Side-chain edits in a nanobody directed at type-4 uracil-DNA glycosylase

The target, type-4 uracil-DNA glycosylase, had the sequence: MPVPGKGNPNSKIIFLGESPGPQESKRGEPFIGPSGKFLDKLLDSIGIKREDVFITSPVKYYPGKRAPTNEEIMHGMIHTSKQIEIINPKLIVMLGNVALKALFPNEKFAITEIHGKTIEKNNRIYFPTFHPSAARRFPKVREKMLNDFKKLKLLIDKLKLR

The starting binder, a nanobody, had the sequence: QVQLQESGGGLVQAGGSLKLSCTASGLVDRIDDMGWFRQIARKKREFVASIDVITGSTNYLDSVKGRFIISRDDAKNTLYLQMNSLKPEDTAVYYCAAKLFIRIGGSPDDNYYWGQGTQVTVSS

Predicted complex (target, then binder):
Amino acid sequence: MPVPGKGNPNSKIIFLGESPGPQESKRGEPFIGPSGKFLDKLLDSIGIKREDVFITSPVKYYPGKRAPTNEEIMHGMIHTSKQIEIINPKLIVMLGNVALKALFPNEKFAITEIHGKTIEKNNRIYFPTFHPSAARRFPKVREKMLNDFKKLKLLIDKLKLR
Amino acid sequence: QVQLQESGGGLVQAGGSLKLSCTASGLVDRIDDMGWFRQIARKKREFVASIDVITGSTNYLDSVKGRFIISRDDAKNTLYLQMNSLKPEDTAVYYCAAKLFIRIGGSPDDNYYWGQGTQVTVSS
Repeated sequence: MPVPGKGNPNSKIIFLGESPGPQESKRGEPFIGPSGKFLDKLLDSIGIKREDVFITSPVKYYPGKRAPTNEEIMHGMIHTSKQIEIINPKLIVMLGNVALKALFPNEKFAITEIHGKTIEKNNRIYFPTFHPSAARRFPKVREKMLNDFKKLKLLIDKLKLR
Repeated sequence: QVQLQESGGGLVQAGGSLKLSCTASGLVDRIDDMGWFRQIARKKREFVASIDVITGSTNYLDSVKGRFIISRDDAKNTLYLQMNSLKPEDTAVYYCAAKLFIRIGGSPDDNYYWGQGTQVTVSS
């Protein structure tokens, strides 16, 4: 089952993940598995409700127990680029390396080096942080992601995106 | 483009205090981090302190913790370094630095700006 995305189609903010897991694929909804529940805790911590933002991933289909291939990312980005164009957000939060590579394929960015560093392109702000699945498994990544979300909250307030 | 103007350096006796200022102008709403670096004669420039402009989180070189306090006045776009309990080893040229949001399509070096430096001399 495809997972095209969910939330507010008029949102100033998009959260961009990696790919659906098994639970997401069954229901056609993004971030409803264990990583999604952790994302909910992060959103709650900064006062954001799912219905007030748009949540999607570059890859729209569950790839199996593996990371998506570059071909799968490029194919899914055909649809994701149209979603971004239509929604026209002021801020895109990139959750992990797949989202980062999907939006900036010509840059040599690594999430471990650039997380929490604000990026600007064509009057749009991009905020890279870790994927919730990595933060769930690795306590040091979790700490960094929590700090990134504290910064994200204040950046959203500074940009008046609520 | 950001321009940084430092002031407040000078000569002080050991145990004394100085307060450095750095005023930013230009694209100040794109500043992500600010900090202080110092260069002791014939040595590499070393990190002293930084502040995340968005969160206010600070970081310090271990040898200055408890003696130096970095702060920022957002309304004036001015960075400060309060230097207390100064030692002769703190003698250096102090540089203000600003790191902007990462701009796609530019040089990586385009994201970092430096002031001209201000001399701090601590006599024994």

The site combined a target strand containing I119 and E120, nearby loops, and a helix bearing K151, L154 and L155. The binder's CDR3 paired with the strand through backbone hydrogen bonds, its CDR2 rested against the helix, and its CDR1 formed salt bridges with target E120 and K151. Numbering is sequential along each chain and follows no antibody scheme.

All structures and binding outcomes here were computed, and none was measured experimentally. Each variant was built on the best design so far, called the baseline, and its edits were kept only if predicted binding improved.

1. The edit F101->P replaced a CDR3 phenylalanine that lay against target T118 and I125. The variant showed much poorer predicted binding. It could not be placed reliably on the target, perhaps because proline lacks the ring's reach and constrains the backbone beside the paired strand.

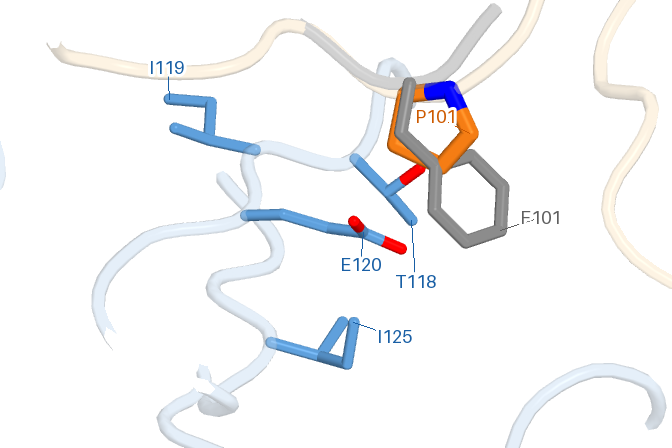
F101->P is shown with target T118, I119, E120 and I125; in the close-ups, old side chains are gray, new ones orange and target residues blue. Each close-up shows one of several predicted models, with close polar atoms joined by dashes; only those that persist from model to model count as bonds in the text.

2. D52->T/I104->K altered a CDR2 aspartate salt-bridged to target K151 and a CDR3 isoleucine touching target F104, E107, F109, I119 and K121. Relative to the baseline, the pair made the modelled interaction far weaker. No dependable binding geometry emerged. Either removing the acid or putting a charge among nonpolar groups could have been responsible.

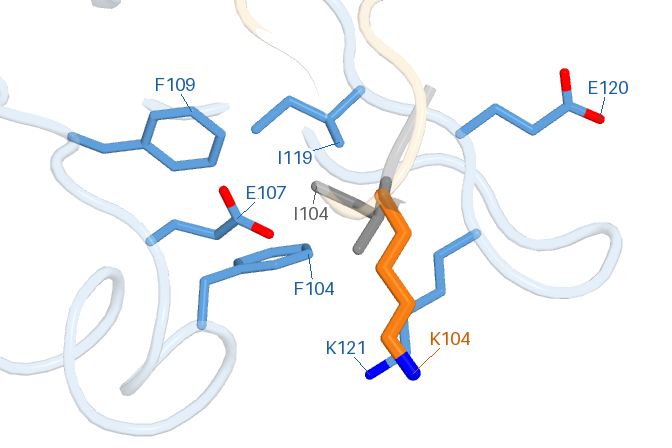
I104->K is shown with target F104, E107, F109, I119, E120 and K121.

3. F101->S exchanged the ring contacting target T118 and I125 for a small polar side chain. The edit was expected to weaken binding sharply, and the binder's position was uncertain. Since serine leaves the backbone flexible, lost nonpolar bulk was the simplest explanation common to serine and proline.

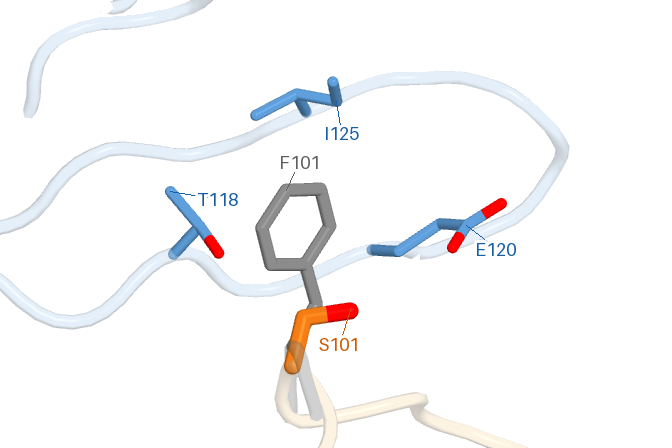
F101->S is shown with target T118, E120 and I125.

4. K99->Y/F101->M removed a CDR3 lysine lying near the like-charged target K117, along with the ring beside T118 and I125. This variant showed much poorer computed binding, with no trustworthy placement. Any relief of charge repulsion was apparently outweighed, although the edits could not be judged separately.

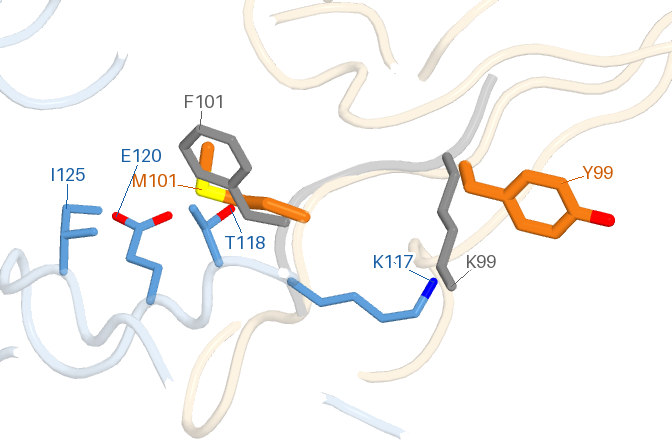
K99->Y/F101->M is shown with target K117, T118, E120 and I125.

5. D52->E/F101->W lengthened the acid paired with target K151 and enlarged the ring on T118 and I125. Together the edits made the predicted interaction stronger, and both entered the baseline. Binder E52 kept the salt bridge, while W101 additionally reached target L155 and K158. Binder I54 also gained K158, although D32 lost its hydrogen bond to the target's T118 backbone. The larger ring plausibly helped by spanning strand and helix, but neither edit was tested alone.

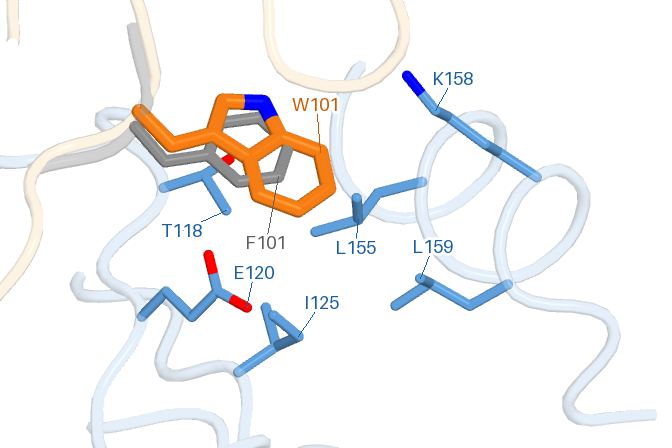
F101->W is shown with target T118, E120, I125, L155, K158 and L159.

6. W101->L/I104->V shrank both the ring spanning target strand and helix and the isoleucine beside target F104, F109 and I119. The pair was expected to weaken binding greatly. Binder L101 touched only T118, and V104 no longer reached I119. Reduced nonpolar contact at either position could have explained the decline.

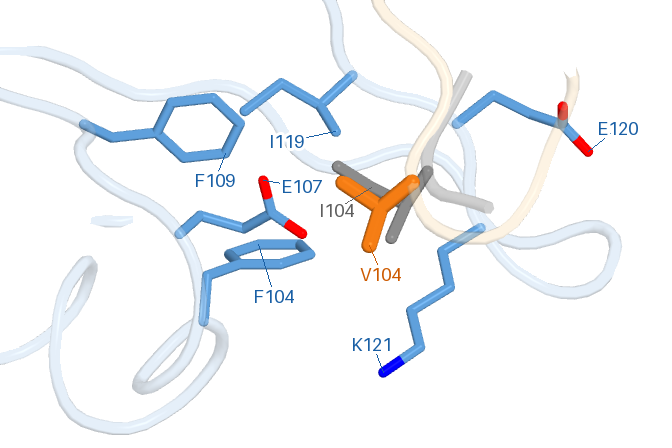
I104->V is shown with target F104, E107, F109, I119, E120 and K121.

7. I54->Q placed an amide where a CDR2 isoleucine had touched target K151, L154, L155 and K158. The variant showed far poorer modelled binding. Glutamine retained only L154, and target K151 lost its salt bridge with binder D32 and its close packing with E52. A polar group probably suited this surface of leucines and lysine carbon chains poorly.

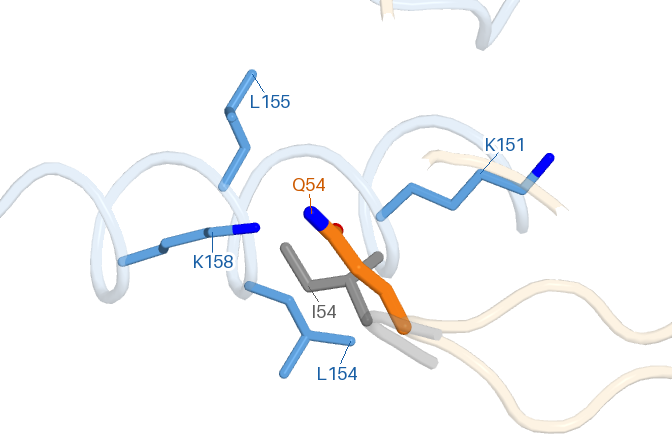
I54->Q is shown with target K151, L154, L155 and K158.

8. W101->T replaced the ring contacting target T118, I125, L155 and K158. Against the baseline, it made the computed interaction much weaker. Threonine touched only T118 and I119, while binder D32 lost its salt bridge to K151 and I54 lost L155. The large ring thus seemed to support neighboring contacts as well as its own.

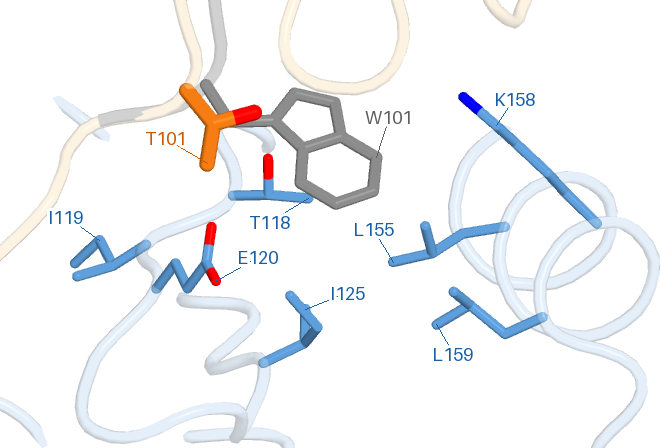
W101->T is shown with target T118, I119, E120, I125, L155, K158 and L159.

9. I104->M substituted an unbranched side chain for the isoleucine touching target F104, E107, F109, I119 and K121. It was expected to leave binding about as it was, so isoleucine stayed. Methionine preserved those contacts and the backbone hydrogen bond with target E120, suggesting some tolerance of shape among nonpolar residues.

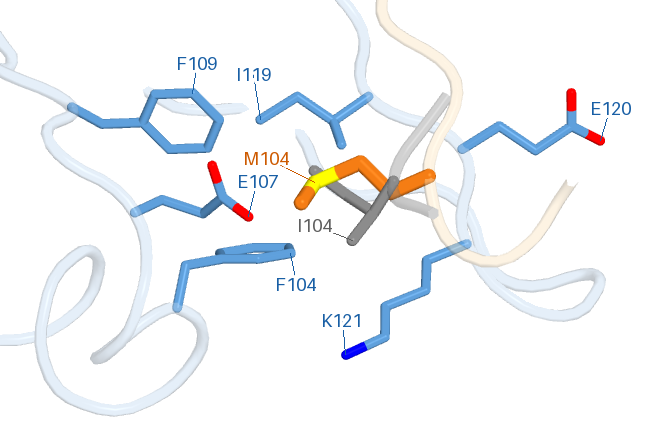
I104->M is shown with target F104, E107, F109, I119, E120 and K121.

10. I54->H/W101->Y changed the isoleucine on the target helix and the adjacent tryptophan, both of which touched L155 and K158. The variant showed much poorer predicted binding, and its orientation on the target was unresolved. Histidine may have shared glutamine's polarity problem, so tyrosine's own effect remained unknown.

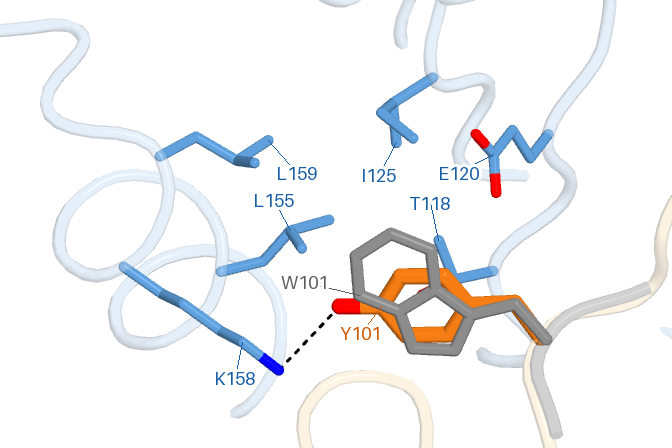
W101->Y is shown with target T118, E120, I125, L155, K158 and L159.

11. T55->S/I102->V removed a methyl group each from a CDR2 threonine touching target K151 and L154 and a CDR3 isoleucine touching I114 and I119. The edits made the modelled interaction far weaker than the baseline's. Binder S55 only grazed L154, and V102 traded I114 for F109 while keeping its backbone hydrogen bonds. Binder E52 also loosened against K151, and I54 lost K158. Either truncation might have spoiled a close fit.

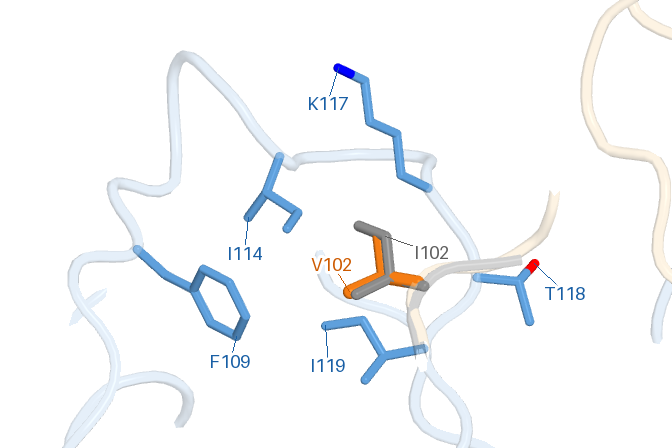
I102->V is shown with target F109, I114, K117, T118 and I119.

12. T55->A shortened only the threonine lying against target K151 and L154. This was expected to weaken binding severely. Alanine made only faint contact with K151, binder E52 no longer nestled against that lysine, and I54 lost L155 and K158. Threonine's branched side chain probably helped seat CDR2 on the helix.

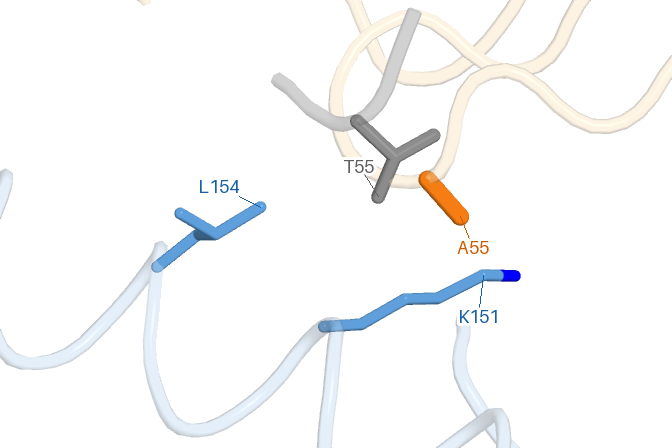
T55->A is shown with target K151 and L154.

13. I102->Y/I104->Y put aromatic rings in place of the isoleucines that flanked target I119 and hydrogen-bonded to the target backbone. The variant showed poorer computed binding. The hydrogen bonds survived, but binder Y102 exchanged I114 for F109, and Y104 lost F109 and I119. One or both rings may have been too bulky.

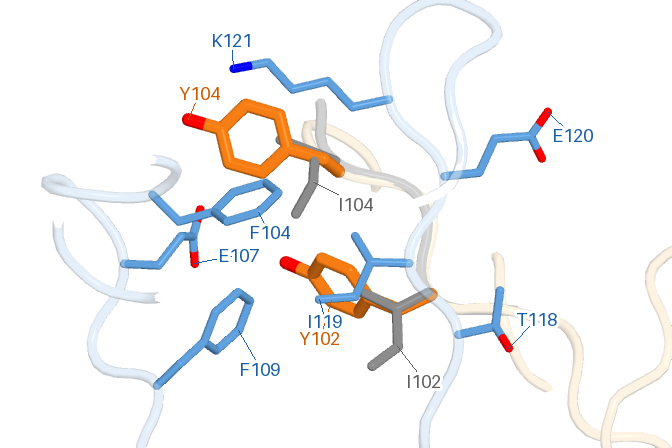
I102->Y/I104->Y is shown with target F104, E107, F109, T118, I119, E120 and K121.

14. D32->E/I54->L lengthened the CDR1 acid paired with target K151 and reshaped the side chain on K151, L154, L155 and K158. The pair made the predicted interaction stronger and joined the baseline. Binder E32 kept the salt bridge, touched target K117, and hydrogen-bonded to both backbone and side chain of T118. L54 retained isoleucine's partners. Glutamate's added reach was a plausible cause, though leucine may also have contributed.

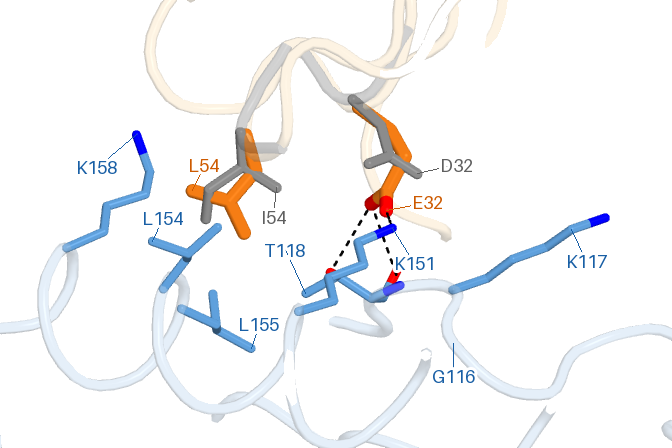
D32->E/I54->L is shown with target G116, K117, T118, K151, L154, L155 and K158.

15. L54->F introduced a ring where leucine met target K151, L154, L155 and K158. It was expected to weaken binding greatly. Phenylalanine kept only L154 and K158. Binder E32 gained packing against T118, but E52 loosened against K151 and T55 lost L154. Nonpolar character was apparently insufficient, and the ring probably displaced its CDR2 neighbors.

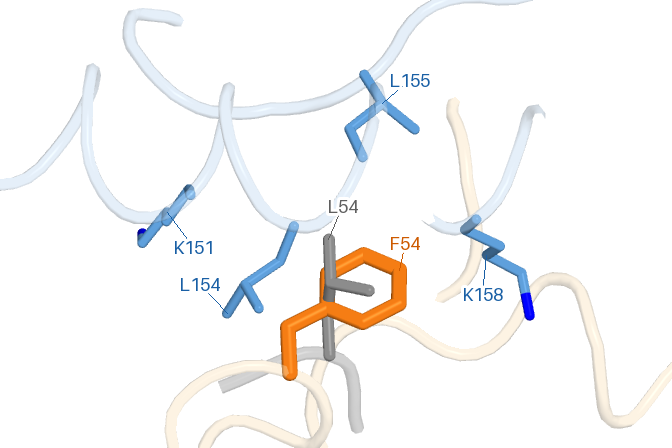
L54->F is shown with target K151, L154, L155 and K158.

16. I104->P replaced the isoleucine that touched target F104, E107, F109, I119 and K121 and hydrogen-bonded to the E120 backbone. The variant showed better modelled binding and became the baseline. Proline, which has no amide hydrogen, gave up that bond and also lost F109. However, binder I102 picked up F109, and the G105 backbone formed a hydrogen bond to target E107. Proline may have held the loop in a favorable shape.

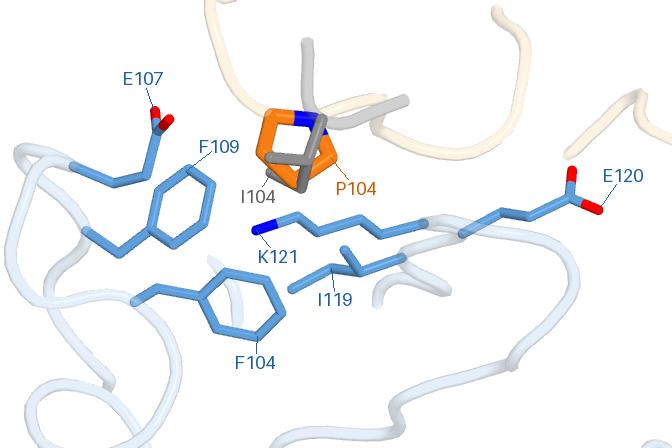
I104->P is shown with target F104, E107, F109, I119, E120 and K121.

17. D33->G/L54->K removed a CDR1 aspartate salt-bridged to target K117 and replaced the leucine lying against K151, L154, L155 and K158. Relative to the baseline, the edits made the computed interaction far weaker, and no reliable complex was obtained. The lost salt bridge, repulsion from the helix lysines, or both could have been responsible.

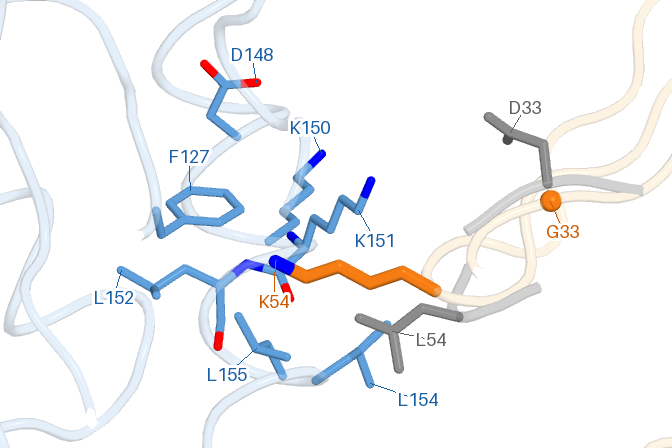
D33->G/L54->K is shown laid onto the earlier design's pose, with target F127, D148, K150, K151, L152, L154 and L155.

The best design was variant 16, which carried D32->E/D52->E/I54->L/F101->W/I104->P. It was predicted to bind far better than the starting nanobody, and its interface was modelled with confidence.

Its sequence was: QVQLQESGGGLVQAGGSLKLSCTASGLVDRIEDMGWFRQIARKKREFVASIEVLTGSTNYLDSVKGRFIISRDDAKNTLYLQMNSLKPEDTAVYYCAAKLWIRPGGSPDDNYYWGQGTQVTVSS

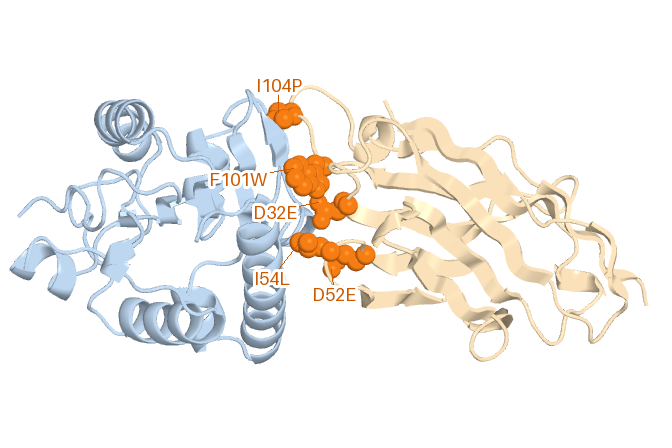
The final complex is shown with the target pale blue, the binder pale orange, and side chains that differ from the start as orange spheres.

The predictions favored a binder that paired its backbone with target T118 and E120 through I102 and placed a large aromatic residue at 101, reaching from the strand toward the helix. On that helix they favored a medium aliphatic side chain at binder position 54 and threonine at 55. Position 104 accepted isoleucine or methionine and did best with proline. Around this core, binder glutamates at 32 and 52 engaged target K151, D33 engaged K117, and R30 and R103 engaged E120, although the value of each salt bridge was never isolated.

The predictions argued against small residues at binder position 101, glutamine or phenylalanine at 54, and alanine at 55. On the weaker evidence of paired edits, they also disfavored removing the acids at 33 and 52, placing lysine at 54 or 104, and putting valine or tyrosine at 102 or 104.